Editing a minibinder against an enoyl reductase domain

The starting design is a 67-residue minibinder, three helices and a tail, set against an enoyl reductase (ER) domain-containing protein from Pseudoalteromonas. Every structure and binding effect described here is computed, not measured.

Target sequence, possibly one domain of the protein: MEKYFRQYGIFQFGGSTELCEQALPLTPPQSQQVLIQVISTSVNPIDIKTRSGLGYVAAAKLPDAFLPLGYDVLGKIVQTGDGVTRLQPGDTVIGMVGFAAHPGCYATHVYADADELIKVDEKADTSLSGLCLAGLTAWQALADFEPDNRPVYINAATGGVGHLLLQIARLRGFEVIPVSRRTEHELFETLKIQAMTPTDYLAQPRGGILIDLVGGALGEQMTRNLLPGSDLVTIPTVTKEQILAVAREQQVRGRGLLVEANQTQLTHLYQAFQSGQLKVVVSQQYELSDIQRAHEYLEQGTHCGKVIITA

Starting design: DLENAKYLLGMLYKDFGDYPELAEAFEEMEKFLKENPDVTFDEARAEMKRVFEEYSGIDFYSVFGYI

The two are predicted to dock like this:
Amino acid sequence: MEKYFRQYGIFQFGGSTELCEQALPLTPPQSQQVLIQVISTSVNPIDIKTRSGLGYVAAAKLPDAFLPLGYDVLGKIVQTGDGVTRLQPGDTVIGMVGFAAHPGCYATHVYADADELIKVDEKADTSLSGLCLAGLTAWQALADFEPDNRPVYINAATGGVGHLLLQIARLRGFEVIPVSRRTEHELFETLKIQAMTPTDYLAQPRGGILIDLVGGALGEQMTRNLLPGSDLVTIPTVTKEQILAVAREQQVRGRGLLVEANQTQLTHLYQAFQSGQLKVVVSQQYELSDIQRAHEYLEQGTHCGKVIITA
Amino acid sequence: DLENAKYLLGMLYKDFGDYPELAEAFEEMEKFLKENPDVTFDEARAEMKRVFEEYSGIDFYSVFGYI
């Protein structure tokens, strides 16, 4: 039997040309883990940030050590640890794995805690790996709210999180307003959602819920433009404290979000996907060996939705 | 090493380049790389961390990219 698997990651931080492959021996999974043969993974901006030397995973990397990347998986279980009872070899699963401490989904195989996974159909669509990190982030951004006739403003609405967030918010009954410089973007036409520009958003005070996927100066401006009693969720961690301070000045209820694995939420997302109510828009697909090109594509900033990697 | 450190600086600039209070931090980081072409990546990152935290008060490694 084959006793090795391949991972993609980096020995040195830097640009996409630092991405490389290593082979490792397969070992039995730990008691609460499973070994997954990867069908697909997806690229998230955190993978690029880690590759560049940012974040706590990057801070912990030892010189010359290999750092694998990737947090999303669709795959088939090949072996279970002794403590795993809910899953068995042959099951097809999806999950957000090891976030944000132990990446490794850019691989032919990955070890995952069983609690991070849900079982899905044997003939799963390869785009399902794109639902995990981004879908859970989108779900959790709205988790504290119920529809109450207030609009939900979403910036960066064509990206990986944003395009799912638009759909999840609508499925939950929210009035959704994308804020985008490209109000005539094909996505908005396909979803039949009316967008506005940042200039229009800023032209008058706004009441409701702001989901800020951009942060920075735009996130601050959009938060400052909220009326007292509004709500804010700001997703980028880098400018969270600055934006929450603005929210407090504006008498706006603000919070950040650090996405967590959650089987119940992922099951809801999967059910919406299976029923056709939630779609993962695939901007581009690459094979695992072309992961460098996948990173280059995402870094160009022209994508809509998710970049999927097939193993 | 220098090329990869310049890449890291570019990533920081994407997130913080529009903050006027950090303009001097980026000038200092750029000057450091120009004056130290033989710097290792780890040395450059350590200096960028020091400068960034001094000017911003933000934990350098707390920078996550959410989509």

The binder's first helix lies along the target, with Asn4 against target Phe13, Tyr7 hydrogen bonding to target Arg51 and Glu299, Leu8 on target Leu54, and Phe16 on target Val238 and Thr239. From the third helix, binder Phe41 and Arg45 also meet target Phe13. The tail, binder residues 58 to 67, runs past target Tyr56 toward target Ile235 and Val161. Each new design edits the best binder so far, called the incumbent, and is compared with it.

1. Q: Weaker or stronger: the binder with aspartate 42 to asparagine? A: Neither, by prediction, so the starting design remains the incumbent. This third-helix residue only grazes target Pro63, as either acid or amide. Its charge probably matters little at the edge of the interface. Elsewhere, binder Asp59 stops resting against target Tyr56, at no evident cost.

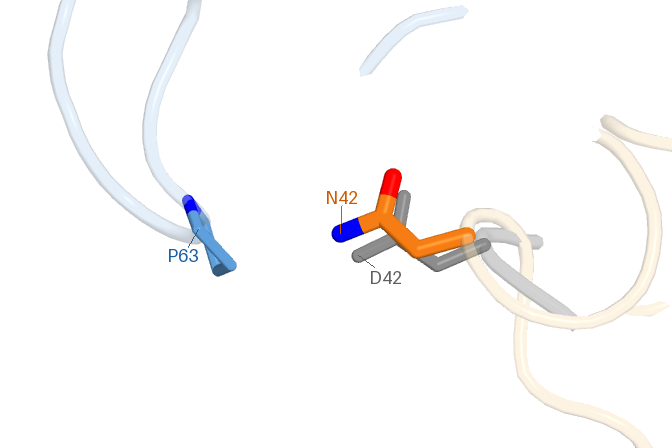
Aspartate 42 to asparagine beside target Pro63, with the old side chain gray, the new one orange and the target blue. In every panel, a dashed line is a polar contact in that particular model; a bond that most other predictions lack is treated as absent in the text.

2. Q: Is the design with tyrosine 7 to methionine, aspartate 18 to glutamate and phenylalanine 41 to methionine an improvement over the incumbent? A: No, it is predicted to be a large step backward. It has no reliable placement on the target, leaving only the old contacts to reason from. Binder Tyr7 lies over target Gly14, Gly15 and Ser52, and methionine cannot reproduce its hydrogen bonds to target Arg51 and Glu299. Binder Phe41 meets target Phe13, while binder Asp18 only brushes target Ala217. Losing either ring could be responsible.

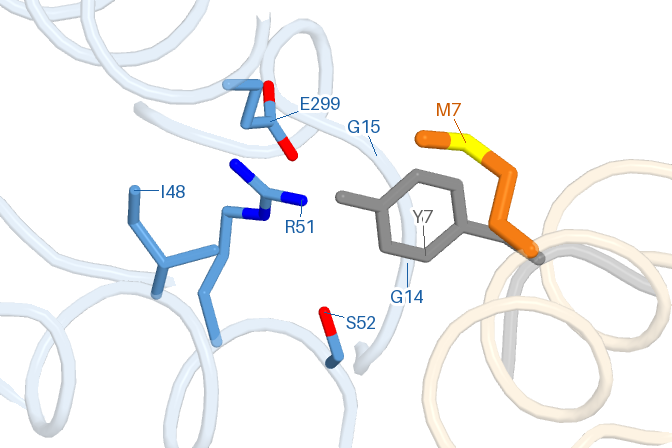
Tyrosine 7 to methionine, with target Gly14, Gly15, Arg51, Ser52 and Glu299.

3. Q: How would binding shift with tyrosine 61 to histidine, valine 63 to serine and phenylalanine 64 to leucine? A: It is not expected to shift, and the edits are set aside. In the binder's tail, His61 lies against target Gly55, Tyr56 and Ala59 as tyrosine does. Binder Ser63 exchanges packing against target Val238 for a backbone hydrogen bond with it. Binder Leu64 leaves target Ile46, Tyr56, Ala100 and Thr237 for target Leu54. The tail seems able to trade one set of contacts for another.

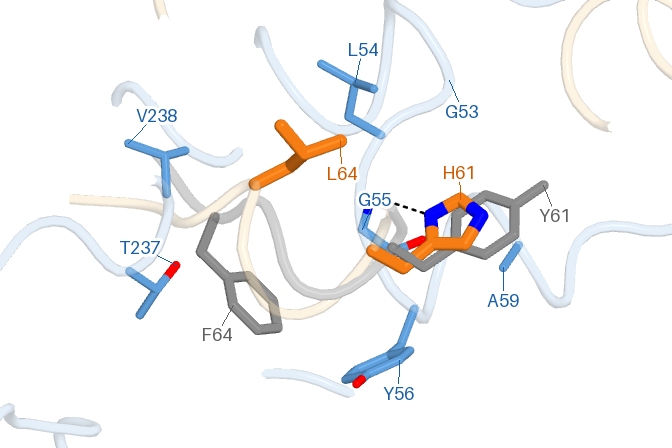
Phenylalanine 64 to leucine and tyrosine 61 to histidine, with target Leu54, Gly55, Tyr56, Ala59 and Thr237.

4. Q: True or false: the design with aspartate 59 to glycine binds less tightly than the incumbent. A: True, its computed binding is weaker. Binder Asp59 leans on target Tyr56 and hydrogen bonds to it, whereas glycine makes no lasting contact. Binder Tyr19 also loses target Thr239, and binder Ser62 its hydrogen bond to target Thr237. Glycine's flexibility may loosen the tail, with effects beyond the missing side chain.

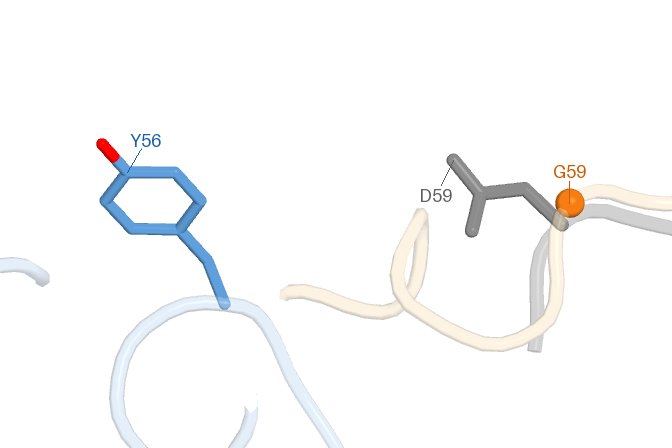
Aspartate 59 to glycine beside target Tyr56.

5. Q: Is binding lost with leucine 8 to alanine, aspartate 15 to phenylalanine and phenylalanine 41 to histidine? A: Yes, predicted binding declines sharply, and no trustworthy complex emerges. Alanine offers less surface than leucine to target Leu54. Phenylalanine cannot form binder Asp15's salt bridge with target Lys49, and histidine is a more polar partner for target Phe13. The share of each edit is unknown.

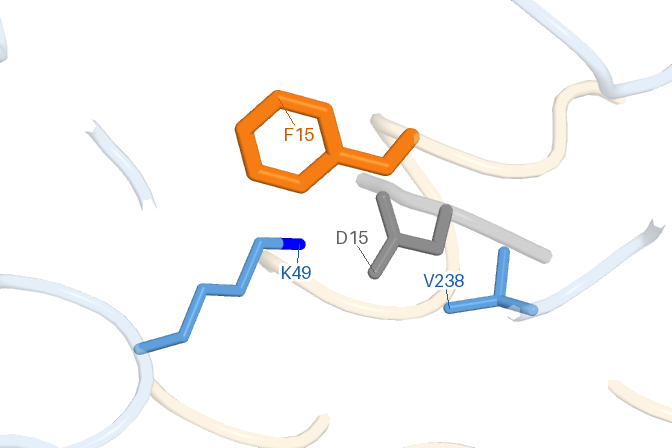
Aspartate 15 to phenylalanine, overlaid on the incumbent's pose, with target Lys49 and Val238.

6. Q: Would asparagine 4 to aspartate, leucine 8 to phenylalanine and phenylalanine 64 to tyrosine hurt how the binder sticks? A: Yes, they are predicted to hurt badly, leaving its position uncertain. Binder Asn4 hydrogen bonds to target Glu18 and the backbone of target Phe13, so aspartate could bring two negative charges together. Binder Tyr64 would add a hydroxyl near the nonpolar target Ile46 and Ala100, and binder Phe8 would add bulk beside target Leu54. This design cannot separate those effects.

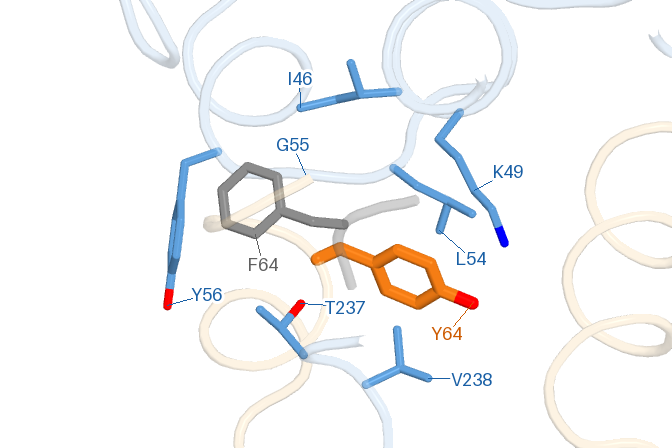
Phenylalanine 64 to tyrosine, overlaid on the incumbent's pose, with target Ile46, Lys49, Tyr56 and Thr237.

7. Q: Weaker or stronger: the binder with phenylalanine 16 to tyrosine and phenylalanine 64 to valine? A: Stronger, as modelled, and it becomes the incumbent. Binder Tyr16 keeps its ring against target Val238 and Thr239 and adds a hydrogen bond to that valine's backbone. The smaller binder Val64 gives up target Tyr56 and Ala100, but keeps target Ile46 and pairs its backbone with that of target Thr237. Better hydrogen bonding along this target loop may explain the gain, though neither edit is tested alone.

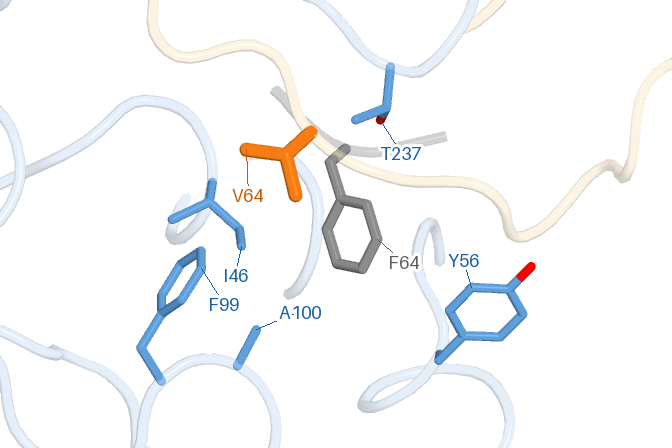
Phenylalanine 64 to valine, with target Ile46, Tyr56, Phe99, Ala100 and Thr237.

8. Q: Is the design with leucine 8 to phenylalanine, tyrosine 19 to methionine and serine 56 to alanine an improvement over the incumbent? A: Yes, a predicted improvement, and all three edits carry forward. Binder Phe8 covers target Ser52 and Gly53 as well as target Leu54, so this ring is not harmful in itself, despite design 6. Binder Met19 drops a hydrogen bond to target Gly216 but extends its packing to target Ala217 and Glu220. Binder Ala56 hydrogen bonds through its backbone to target Gln242, where serine has no stable contact. Broader packing may outweigh the polar contacts lost elsewhere, which link binder Asp15, Tyr16 and Asp59 to target Lys49, Val238 and Tyr56, respectively.

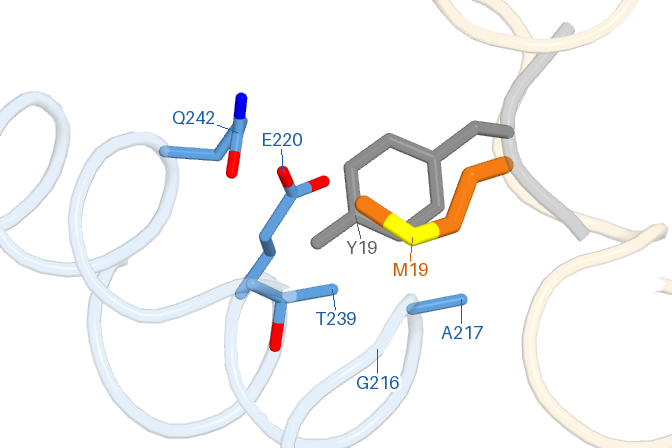
Tyrosine 19 to methionine, with target Gly216, Ala217, Glu220, Thr239 and Gln242.

9. Q: How would binding shift if the binder took on isoleucine 67 to asparagine? A: It is expected to weaken, so the incumbent stays. Ile67, the binder's last residue, rests against target Ile235 while its backbone hydrogen bonds to target Lys49. Asparagine gives up both and sits by target Pro45. In this design, the polar side chain may leave the tip of the tail less well seated.

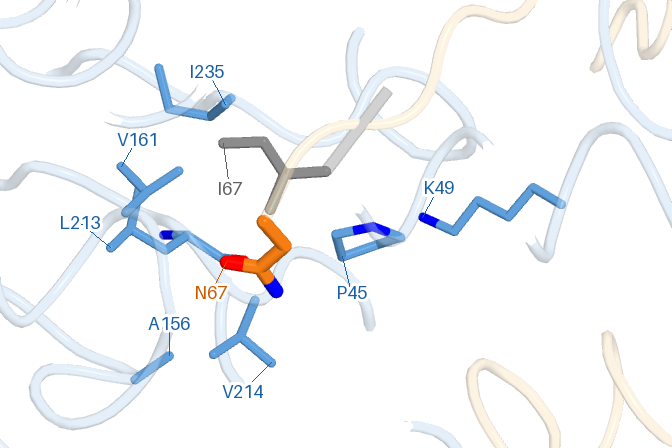
Isoleucine 67 to asparagine, with target Pro45, Lys49, Val161, Leu213 and Ile235.

10. Q: True or false: the design with tyrosine 7 to alanine, glutamate 21 to aspartate and isoleucine 58 to glutamate binds less tightly than the incumbent. A: True, far less tightly by prediction, with no dependable bound arrangement. Alanine removes both the ring of binder Tyr7 and its hydrogen-bonding hydroxyl. Binder Glu58 puts a charge where isoleucine lies against target Val238 and Gln242, and binder Asp21 retains the negative charge found near target Glu220. As in design 2, losing binder Tyr7 is a plausible but unproven cause.

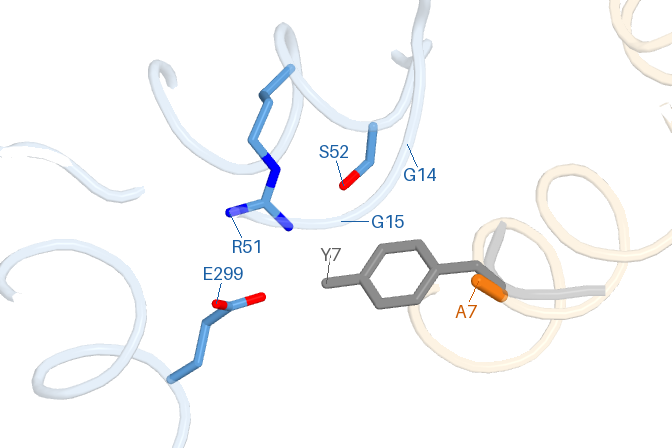
Tyrosine 7 to alanine, with target Gly14, Gly15, Arg51, Ser52 and Glu299.

11. Q: Is binding lost with phenylalanine 8 to tyrosine and glutamate 21 to leucine? A: Yes, computed binding falls steeply, and the new contacts cannot be established. Binder Phe8 lies against target Ser52, Gly53 and Leu54, where an added hydroxyl may lack room or a partner. Binder Leu21 should relieve repulsion from target Glu220, but a nonpolar residue there might disturb the binder's second helix. Either edit could be the cause.

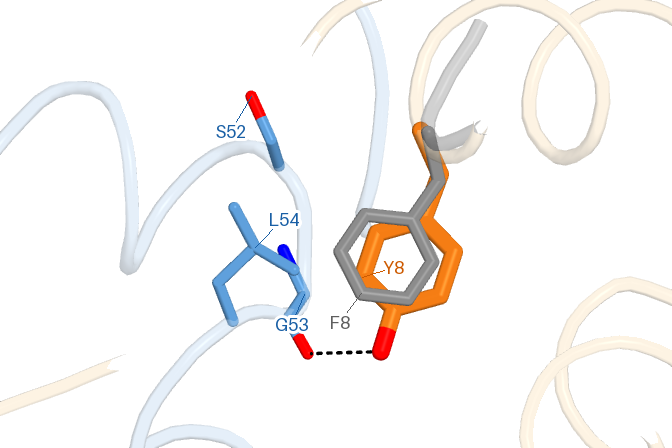
Phenylalanine 8 to tyrosine, with target Ser52, Gly53 and Leu54.

12. Q: Would methionine 19 to tryptophan and tyrosine 66 to phenylalanine hurt how the binder sticks? A: Yes, they are predicted to hurt. Binder Trp19 keeps methionine's partners, reaches target Gln242 and hydrogen bonds to target Glu220. Binder Phe66 stays against target Phe99, Ile235 and Leu258 and gains target Ile46, but loses tyrosine's hydrogen bond to target Thr137 and its packing with target Thr137, Thr237 and Val259. The missing hydroxyl is a reasonable suspect, although tryptophan's bulk may also cost something.

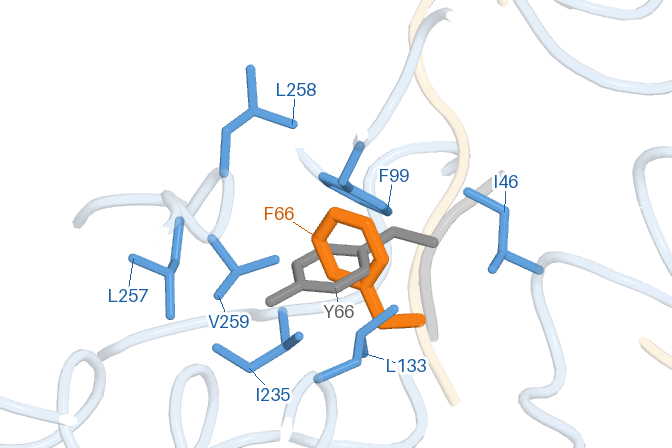
Tyrosine 66 to phenylalanine, with target Ile46, Phe99, Ile235, Leu258 and Val259.

13. Q: Weaker or stronger: the binder with phenylalanine 60 to leucine? A: Stronger in the prediction, making this the new incumbent. Both residues touch target Leu54 and pair their backbone with that of target Gly55, so the local contacts do not explain the gain. Elsewhere, binder Leu12, Met19 and Ile67 now reach target Leu54, Gln242 and Leu213, respectively, while binder Arg45 loses a hydrogen bond to target Gly53. The smaller side chain may let the helix and tail settle closer.

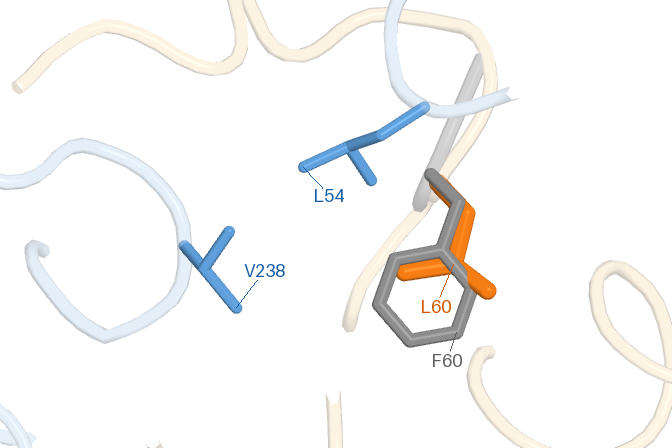
Phenylalanine 60 to leucine, with target Leu54 and Val238.

14. Q: Is the design with methionine 11 to serine, aspartate 18 to glycine and isoleucine 58 to tryptophan an improvement over the incumbent? A: No, modelled binding is much worse, and the binder finds no convincing seat. Serine is probably too short to replace binder Met11 across target Lys49, Ser52 and Leu54. Tryptophan may crowd target Val238 and Gln242, where binder Ile58 fits. Binder Asp18 has little contact to lose, but glycine could slacken its loop.

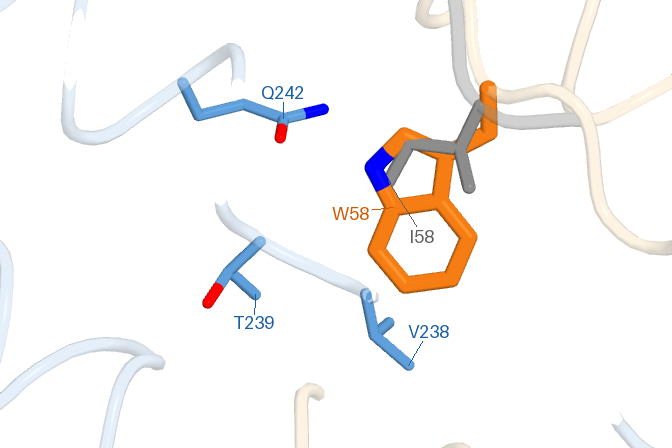
Isoleucine 58 to tryptophan, with target Val238, Thr239 and Gln242.

15. Q: How would binding shift with phenylalanine 8 to leucine, tyrosine 16 to phenylalanine and leucine 60 to phenylalanine? A: It is predicted to weaken. Each edit restores a starting residue. Binder Leu8 keeps target Ser52 and Gly53 but misses target Leu54, while binder Phe16 and Phe60 keep the same partners. Binder Tyr66 also loses its hydrogen bond to target Thr137, and the returning salt bridge from binder Asp15 to target Lys49 apparently does not compensate. This supports the incumbent's three residues as a set.

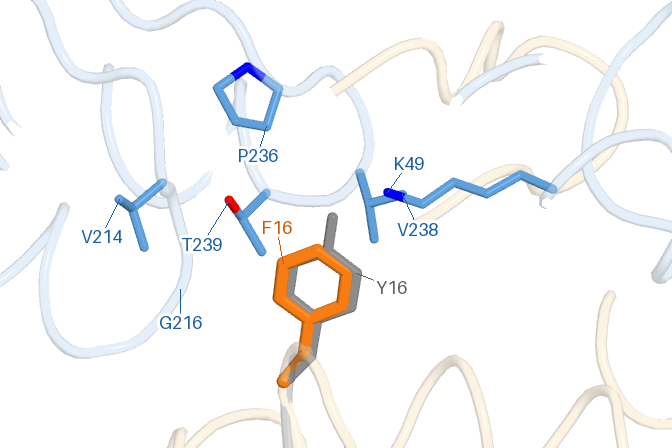
Tyrosine 16 to phenylalanine, with target Lys49, Gly216, Val238 and Thr239.

16. Q: True or false: isoleucine 67 to asparagine, now made alongside binder Leu60, gives looser binding than the incumbent. A: False; predicted binding is roughly equal, and isoleucine stays. Asparagine keeps target Pro236 but loses target Val161, Leu213 and Ile235, along with the hydrogen bond to target Lys49. Binder Asp15 regains its salt bridge with that lysine, which may offset the loss. Compared with design 9, this suggests that an edit's cost depends on the rest of the binder.

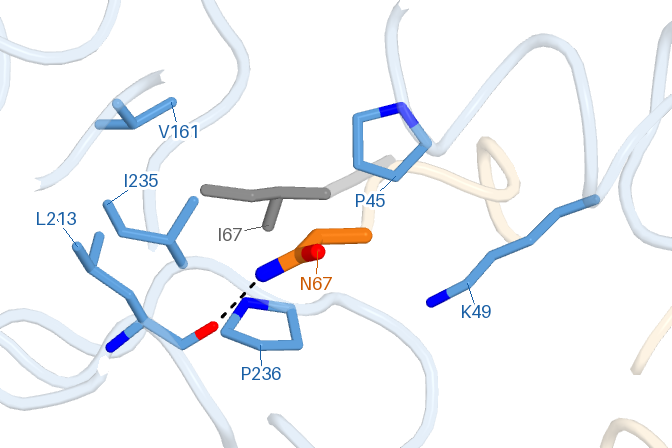
Isoleucine 67 to asparagine, with target Lys49, Val161, Leu213, Ile235 and Pro236.

17. Q: Is binding lost with lysine 34 to glutamate? A: No, it is expected to be preserved, and the incumbent stands. This position on the binder's second helix makes no sustained contact with the target in either form, which probably explains why even a charge reversal matters so little.

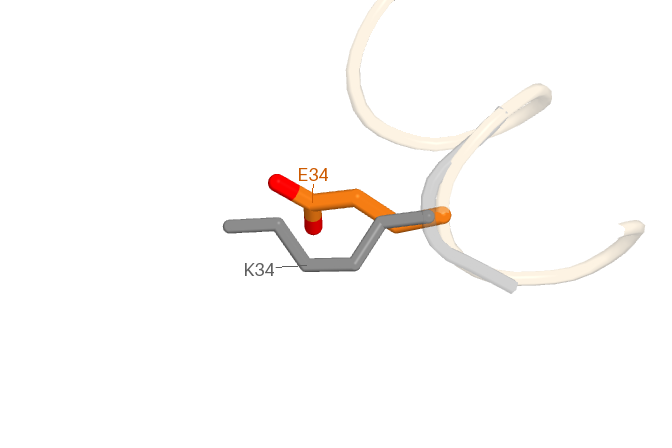
Lysine 34 to glutamate, with no target residue near enough to draw.

The best overall is design 13, predicted to bind far better than the start. It carries leucine 8 to phenylalanine, phenylalanine 16 to tyrosine, tyrosine 19 to methionine, serine 56 to alanine, phenylalanine 60 to leucine and phenylalanine 64 to valine.

Final design: DLENAKYFLGMLYKDYGDMPELAEAFEEMEKFLKENPDVTFDEARAEMKRVFEEYAGIDLYSVVGYI

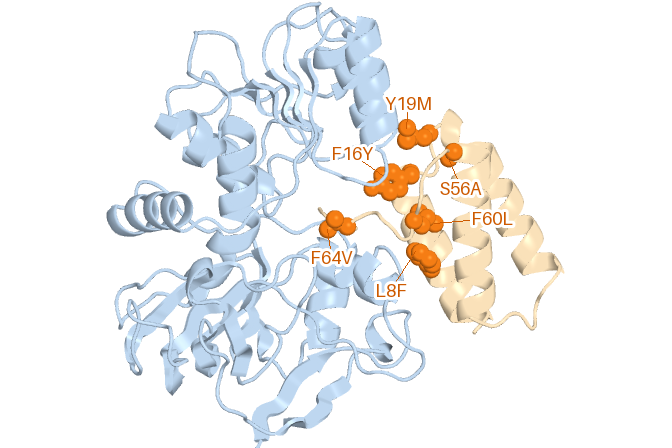
The final complex, with the target pale blue, the binder pale orange and side chains that differ from the start as orange spheres.

What does this target want? Along the binder's first helix and the following loop, the predictions favor Asn4 beside target Phe13, a hydrogen-bonding Tyr7 at target Arg51 and Glu299, and an aromatic Tyr16 and flexible Met19 near target Gly216 and Thr239. They favor a nonpolar cluster around target Leu54, built from binder Phe8, Met11, Leu12 and Leu60. In the binder's tail, they favor modest hydrophobic residues at 58 and 64, and a tyrosine at 66 that reaches target Thr137. Isoleucine is the safer choice at binder position 67, though its advantage depends on context. Among the gains, only that from binder Leu60 is isolated by a single edit.

The predictions argue against glycine at binder position 59. Less certainly, because the edits come in groups, they discourage removing the binder's rings at 7 and 41, shortening 8 or 11, placing acids at 4 or 58, using tyrosine at 8 or 64, and adding large rings at 15 or 58. The charge edits at binder positions 34 and 42, which hardly meet the target, make little predicted difference.